# Editing a nanobody against a bacterial isochorismatase hydrolase

The target, a bacterial isochorismatase hydrolase: MTDLKTLRSLSGLPPEPASLSGSGLVMIDLQNTYREGVMRLEGVEPAIREAQALLERARNAGIPVFHVRHDAGPGSPYDLTAAIGQISDEVAPREGEPVITKAYPSSFVGTDLQAQLEAAGVKDVILAGFMTHMCVNSTARSAFNLGFRPTVVASATATRALPGPDGATVPAAAVQAASLAALGDLFAVVAPDAAAIRG

The starting nanobody, numbered sequentially along its chain: QVQLQESGGGLVEAGGSLRLSCLGSGLISSFLTVGWFRQAPGKEREFVASIFTEVPDTNYADSVKGRFTISRDNAKNTVYLQMSSLKPEDTAVYYCAGSSFSGPQVWGQGTQVTVSS

Backbone model:
């Protein structure tokens, strides 16, 4: 009944989430953009609280933390000069934690994120942020293809309802579940929450 | 990549009106937002107004609220800035720009608006 095989399982890839020690934490697009207005996500508030808790644990463990933010320019919902485009206060970067600005869904495209992870000796990357189906998805897939080992913390991600190909609404819960299941087939270990990350 | 072309600038007396147009070489609906910006001589480029391409939501700088209206006509592939109650302070080169998830903002070449006192 519940013995579905993933490509990870068939390929002998480890099923366990990354431990905090030895990992880098990559915080993806945790911006006010997703908390209000046109881009507001379902479940965004609990997801930010989970990301905040994970960030605090990462800081206490002394592991590298990388903050990625999306910039779509002034007047957009991702306007880094306006309040709407800022990284949320709950997860604000500290001195010594790089802030990487991107203009594409993948955090690796047009950025120095790969070089920074490599310079920090990071192979295991823990991912949190927004949106599950978009920038988290694209970043996790890029990380895997570049030789990193991603873990996505599901409870620290959020998404929204989308139109399906027949025009019917795909609810946010379905987009969330399907996106994470697809990532877990090969590209990443999907941890249900921050408690599943040891250390 | 969609290119943007502004038109409709010119000389107008204070209190007058102009309508600027921003025409796309391809579908402007491929952008998330299209916005208007302006740059007066010796000053930094500043945000004026923006509109989402697929929902009615708009945003305005405080200095133009109540006087300027941004709108779009997707069938004509055009975004408009209707400027009324113009002041000499509105004198600038006006630019349109498109924002998306697939690269940097795309900018037009600009159109001059001059408001005489």
């Amino acid at each position: 009944m519940t013995d579905l095989k993933t490509l990870r399982s068939l390929s002998g890839l480890p099923p366990e989430p990354a431990s905090l020690s030895g990992s880098g934490l990559v915080m993806i697009d945790l911006q006010n953009t997703y908390r209000e207005g046109v881009m507001r996500l379902e479940g965004v508030e609990p997801a930010i609280r989970e990301a905040q808790a994970l960030l605090e644990r990462a800081r206490n463990a002394g592991i590298p933390v990388f903050h990625v933010r999306h910039d779509a320019g002034p007047g957009s919902p991702y306007d880094l000069t306006a309040a709407i485009g800022q990284i949320s206060d709950e997860v604000a970067p500290r001195e010594g934690e790089p802030v990487i600005t991107k203009a594409y869904p993948s955090s690796f495209v047009g950025t120095d994120l790969q070089a920074q992870l490599e310079a920090a000796g990071v192979k295991d990357v823990i991912l949190a942020g927004f949106m599950t189906h978009m920038c988290v998805n694209s970043t996790a897939r890029s990380a895997f293809n570049l030789g990193f080992r991603p873990t996505v913390v599901a409870s620290a991600t959020a998404t929204r309802a989308l139109p399906g190909p027949d025009g019917a609404t795909v609810p946010a819960a379905a987009v969330q579940a399907a996106s994470l299941a697809a990532l877990g087939d090969l590209f990443a270990v999907v941890a249900p929450d921050a408690a599943a990350i040891r250390g | 990549q969609v290119q943007l072309q502004e038109s409709g600038g010119g000389l107008v007396e204070a209190g007058g009106s102009l309508r600027l147009s921003c025409l796309g070489s391809g579908l402007i609906s491929s952008f998330l937002t299209v916005g208007w910006f302006r740059q007066a001589p010796g000053k930094e480029r500043e945000f004026v107004a923006s509109i989402f391409t697929e929902v009615p939501d708009t945003n305005y700088a405080d200095s133009v609220k109540g006087r300027f209206t941004i709108s779009r006509d997707n069938a004509k592939n055009t975004v408009y800035l209707q400027m009324s109650s113009l002041k000499p302070e509105d004198t600038a080169v006006y630019y349109c720009a498109g924002s998306s998830f697939s690269g940097p903002q795309v900018w037009g070449q600009g159109t001059q608006v001059t408001v005489s006192s």

All structures and outcomes here are computed, so each change in binding is a prediction and not a measurement.

Round 1. The edits F52→Y/F101→Y, in CDR2 and CDR3, are predicted to strengthen binding. Y52 rests against the target's V38 and P77, as the phenylalanine did. Y101 keeps the contacts with the target's H70 and Y78, reaches P105 and M134 as well, and hydrogen-bonds through its backbone to H70. Nearby, the binder's S102 meets the target's Y104, while the binder's S99 loses its packing against A72. Either new hydroxyl could be responsible for the gain, and both edits enter the running best.

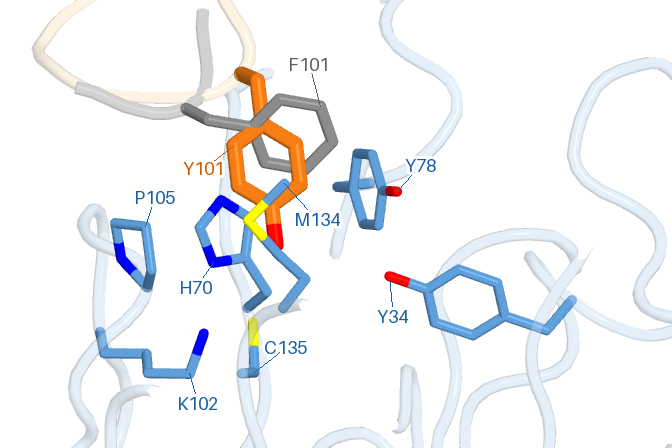
F101→Y near the target's H70, Y78, P105 and M134, with the old side chain in gray, the new one in orange and target residues in blue. Each close-up shows one of several predicted models, with close polar atoms joined by dashes; the text follows the consensus of the predictions, so the two can differ.

Round 2. With S99→Y/S100→T in CDR3, the design is inferior by the score. S99 made a hydrogen bond to the backbone of the target's A72, which Y99 trades for packing along A72, G73 and P74. T100, like the serine, only grazes the target. The whole binder shifts: its F47 and S50 move from the target's G75 to P74, and its L32 loses P77. A bulky ring at 99 may push the binder out of register with this loop. Neither edit is kept.

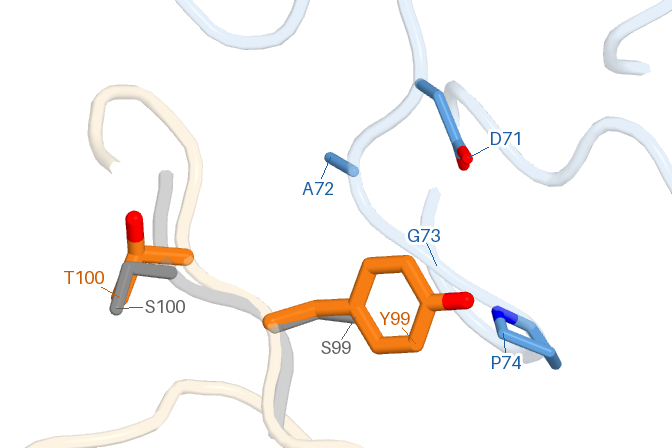
S99→Y/S100→T beside the target's D71, A72, G73 and P74, with the old binder laid onto the new pose.

Round 3. D57→Y/G103→I is predicted to weaken binding sharply. In the running best, D57 of CDR2 lies against the target's V38, and G103 of CDR3 makes a backbone-to-backbone hydrogen bond with the target's A103. The variant cannot be placed reliably, so its contacts are unknown. Glycine allows close approach and backbone angles that a branched isoleucine resists, but the larger residue at 57 could equally be at fault.

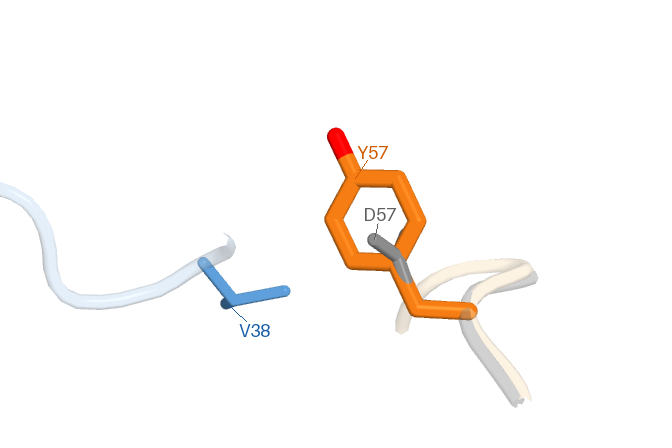
D57→Y near the target's V38, with the variant laid onto the earlier design's pose.

Round 4. L32→F/G103→E is inferior to the running best by the score. In CDR1, F32 touches the same target residues as the leucine, P77 and Y78, so the ring gains no new partner. E103 loses glycine's backbone hydrogen bond and only brushes the target's A103, and the binder's S99 loses its bond to A72. The two missing bonds plausibly explain the decline, though it cannot be assigned to one edit.

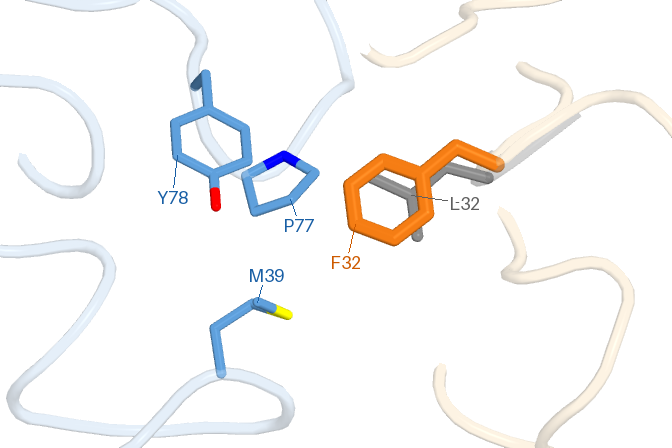
L32→F with the target's M39, P77 and Y78.

Round 5. On its own, L32→Y is far inferior by the score. Leucine sat against the target's P77 and Y78, whereas the tyrosine variant has no trustworthy position on the target. Since phenylalanine kept those contacts in round 4, the added hydroxyl may be too much length or polarity for this nonpolar spot. L32 stays.

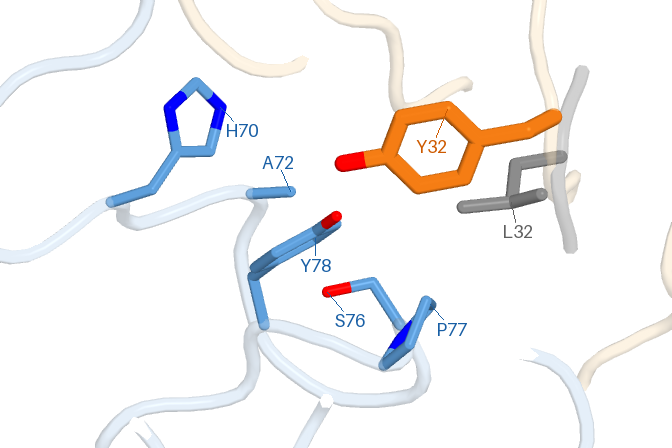
L32→Y with the target's H70, A72, S76, P77 and Y78.

Round 6. The CDR3 pair S102→I/Q105→S is predicted to weaken binding greatly. Before the edits, the binder's S102 touches the target's Y104, and its Q105 lies against G73 and hydrogen-bonds to the backbone of P74. Afterwards, the binding arrangement is too uncertain to read. Isoleucine may crowd the loop, and serine is probably too short to make glutamine's bond, but the two effects cannot be separated.

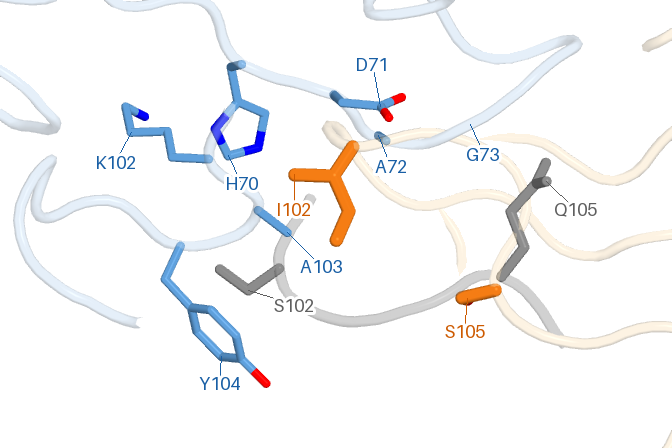
S102→I/Q105→S near the target's A72, G73, A103 and Y104, with the variant laid onto the earlier design's pose.

Round 7. S99→N/Y101→F leaves predicted binding about the same. N99 hydrogen-bonds to the backbone of the target's P74 instead of A72, and touches S76. F101 keeps all the tyrosine's contacts and adds the target's C135. Meanwhile, the binder's S102 loses Y104, and its Q105 loses the bond to P74. Gains and losses may cancel, and the running best is unchanged.

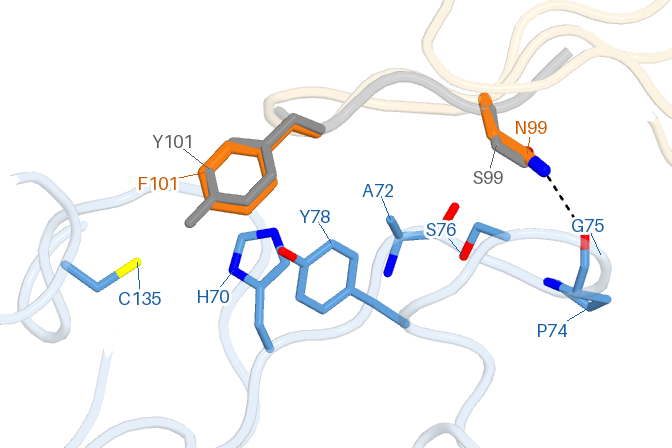
Y101→F/S99→N among the target's H70, A72, P74, S76, Y78 and C135.

Round 8. S100→R/Q105→L in CDR3 gives a design that is superior by the score. R100 only skims the target's A72, as serine did. L105 gives up glutamine's hydrogen bond to P74 and sits loosely by A72 and G73. The gains appear elsewhere: the binder's framework residue F47 now meets P74, and N59 of CDR2 hydrogen-bonds to the backbone of G75. The binder's Y101 and S102 lose their packing against the target's P105 and Y104, respectively. The edited side chains' own contacts do not explain the improvement, which may come from a small resettling on the target's P74–G75 stretch. Both edits are carried forward.

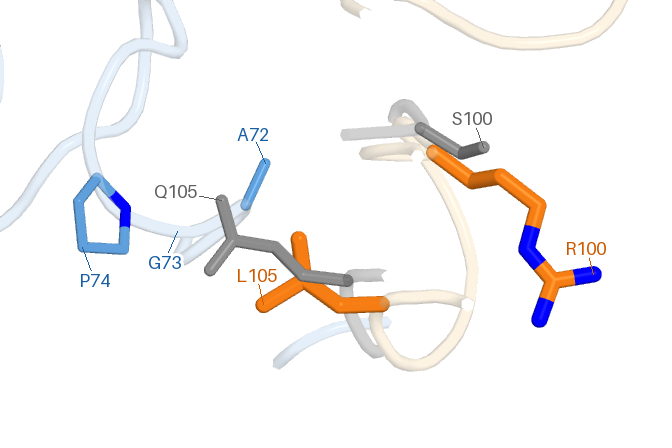
Q105→L/S100→R beside the target's A72, G73 and P74.

Round 9. The single edit Y101→S is predicted to weaken binding. Serine retains the backbone hydrogen bond to the target's H70, which needs no particular side chain, but loses the ring's packing against H70, Y78 and M134. With nothing else edited, this is good evidence that the side chain contributes by filling a largely hydrophobic pocket.

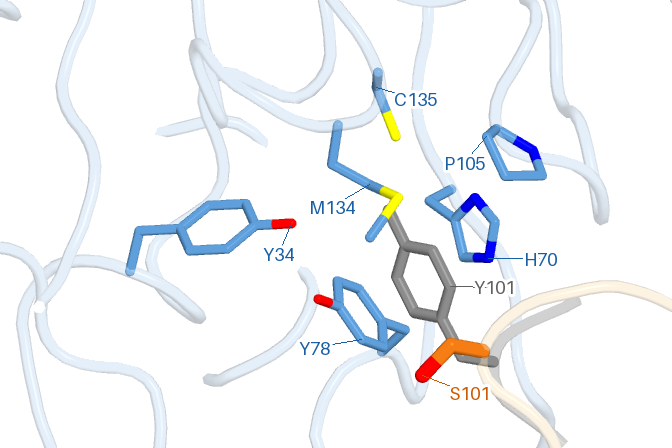
Y101→S with the target's Y34, H70, Y78, P105, M134 and C135.

Round 10. By the score, Y101→E/S102→Y is far inferior. The edits remove the ring that lay among the target's H70, Y78 and M134, and enlarge a serine that lightly touched the target's A103, Y104 and P105. No dependable model of the complex emerges. Burying a carboxylate among mostly nonpolar groups is likely to be costly, and the tyrosine at 102 may add crowding.

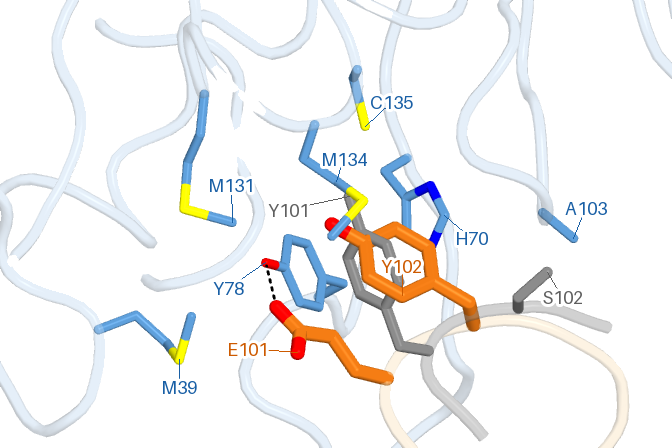
Y101→E/S102→Y near the target's H70, Y78, A103, M131 and M134.

Round 11. S50→T/Y101→E is also predicted to weaken binding severely. S50 of CDR2 sat against the target's G75 and hydrogen-bonded to its backbone, a close fit that threonine's extra methyl could disturb. Again the binder's placement is unresolved. Glutamate at 101 is common to this round and the previous one, making it the likelier cause, although neither tests it alone.

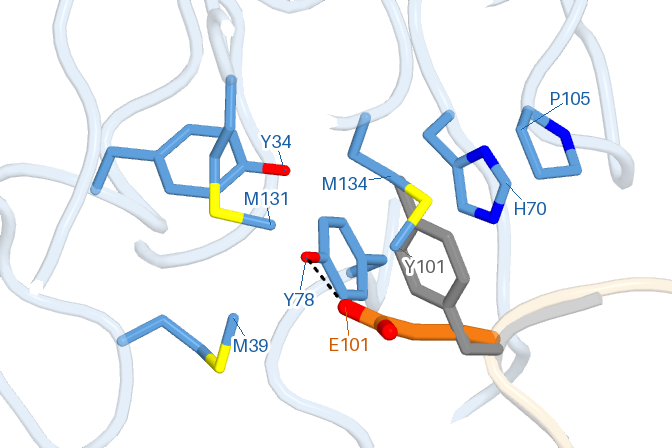
Y101→E with the target's Y34, H70, Y78, P105 and M134.

Round 12. T33→Y/S99→N is much inferior by the score. T33 of CDR1 only just reached the target's G75, S76 and P77, while S99 held the backbone of A72. The variant yields no reliable contacts to compare. Asparagine at 99 was accommodated in round 7, so suspicion falls on fitting a large ring at 33 so near the target loop, though the surrounding sequence has changed since then.

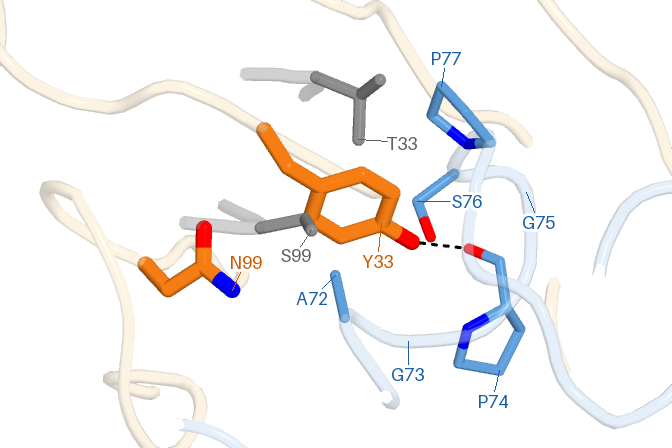
T33→Y/S99→N along the target's loop from A72 to P77.

Round 13. L32→A/G103→D is predicted to weaken binding by a wide margin, and the binder's position on the target becomes uncertain. Alanine is probably too short to replace leucine against the target's P77 and Y78. Aspartate adds bulk and charge where glycine bonded to the backbone of the target's A103. All three substitutions of the binder's G103 accompany a decline, which suggests that glycine matters, but each came with a second edit.

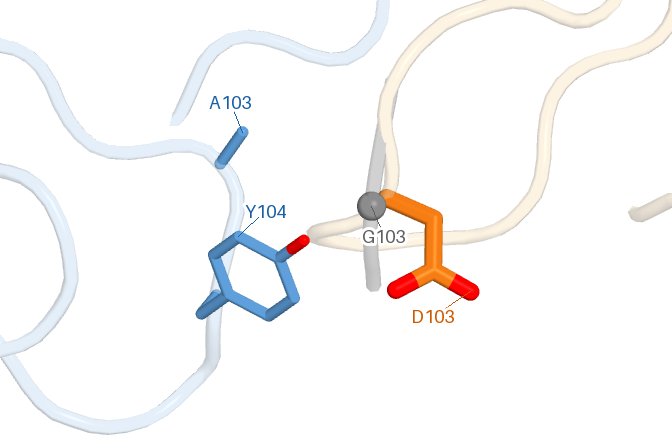
G103→D near the target's A103 and Y104, with the variant laid onto the earlier design's pose.

Round 14. Y101→F, this time alone, is predicted to strengthen binding. F101 preserves the backbone hydrogen bond to the target's H70 and the packing against H70, Y78 and M134, and extends its contacts to P105 and C135. Without a hydroxyl to bury, the ring seems to fit this pocket better. The edit joins the running best, restoring the starting residue. It also hints that N99 offset a benefit in round 7, though that design differed at positions 100 and 105.

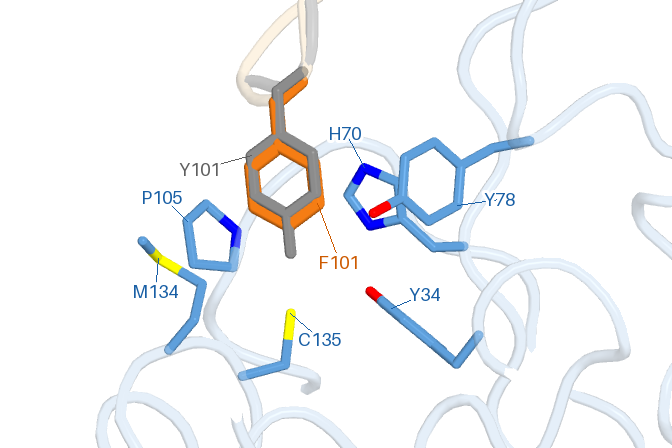
Y101→F with the target's Y34, H70, Y78, P105, M134 and C135.

Round 15. S102→G/P104→N in CDR3 is far inferior by the score. In the running best, the binder's S102 rests on the target's P105, and the binder's P104 makes only slight contact with the target's Y104. The variant cannot be positioned with confidence. Adding a glycine and removing a proline both loosen a backbone, so the loop may no longer hold the binder's F101 and G103 in place.

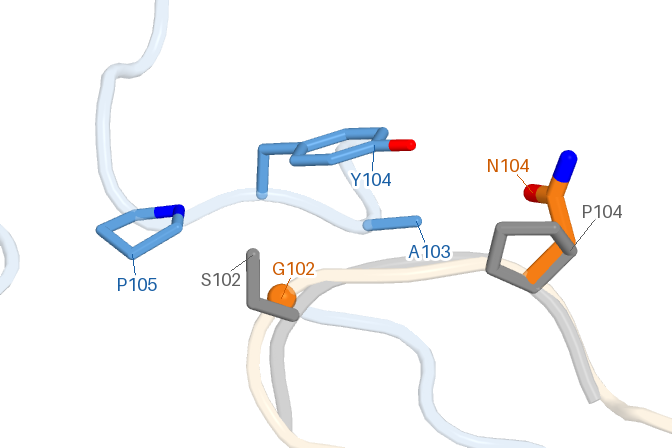
S102→G/P104→N beside the target's A103, Y104 and P105.

Round 16. Reverting CDR2 with Y52→F is predicted to weaken binding. Both rings contact the target's V38 and P77. With phenylalanine, the binder's V55 gains a contact with V38, but its S99 loses the hydrogen bond to A72. The hydroxyl has no evident bonding partner, so its benefit may be indirect, through how the binder sits. Together with round 14, this points to Y52 as the helpful edit of round 1, and it is retained.

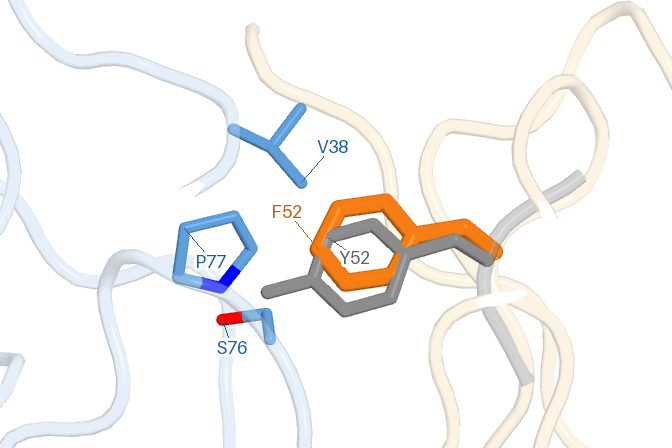
Y52→F with the target's V38, S76 and P77.

Round 17. F101→L/S102→A is predicted to weaken binding markedly. L101 keeps the backbone hydrogen bond and still touches the target's H70, Y78 and M134, but no longer reaches P105 or C135. A102 meets the target's Y104 instead of P105. Leucine probably fills the pocket less well than a flat ring, although these modest contact changes do not fully explain so large a drop, and the alanine may share the blame.

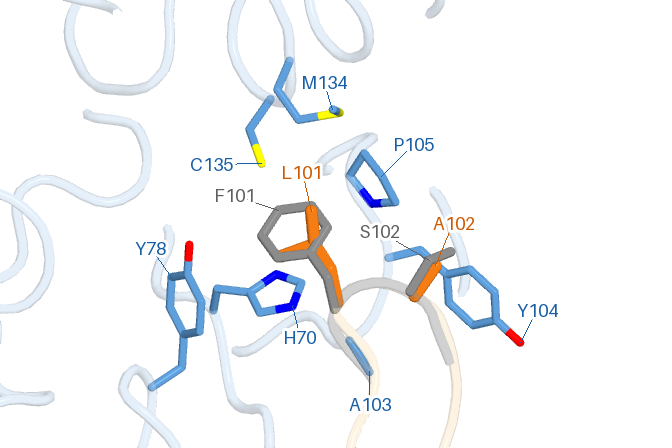
F101→L/S102→A among the target's H70, Y78, Y104, P105, M134 and C135.

The best design overall is that of round 14, which differs from the start by F52→Y/S100→R/Q105→L. It is far superior to the start by the score, and its interface is predicted with confidence.

Its sequence is: QVQLQESGGGLVEAGGSLRLSCLGSGLISSFLTVGWFRQAPGKEREFVASIYTEVPDTNYADSVKGRFTISRDNAKNTVYLQMSSLKPEDTAVYYCAGSRFSGPLVWGQGTQVTVSS

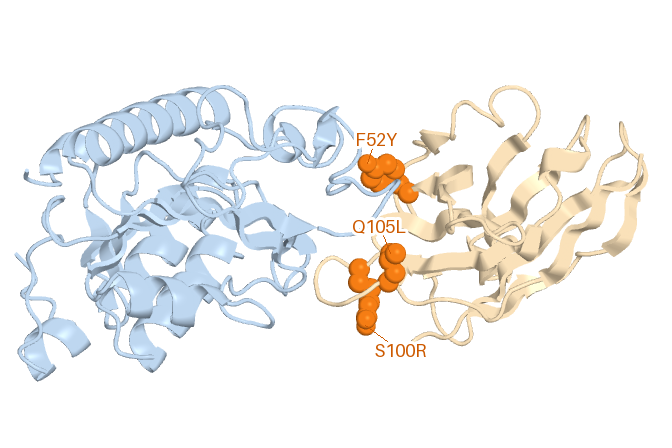
The final complex, with the target in pale blue, the binder in pale orange and the side chains that differ from the start as orange spheres.

The predictions favor a binder that engages two neighboring parts of this target. One is the pocket formed by the target's H70, Y78, P105, M134 and C135, best filled by phenylalanine at binder position 101, whose backbone also bonds to H70. Tyrosine and serine do less well there, and designs carrying leucine or glutamate fare poorly. Next to it, the favored loop keeps a small serine at 102, a glycine at 103 that bonds to the backbone of the target's A103, and a proline at 104, though these were changed only in paired edits.

The other is the target's loop from A72 to Y78. Its backbone takes hydrogen bonds from small polar binder side chains, with S99 at A72 and both S50 and N59 at G75. Its nonpolar surfaces are covered by the binder's F37 and F47 at P74, L32 at P77 and Y78, and Y52 at P77 and the nearby V38. Tyrosine is preferred to phenylalanine at 52, and R100 and L105 are favored as a pair despite little direct contact. The predictions argue against tyrosine at 32 and, less certainly, against large rings at 33, 57 or 99, bulk at 102, any side chain at 103, and charge in the pocket.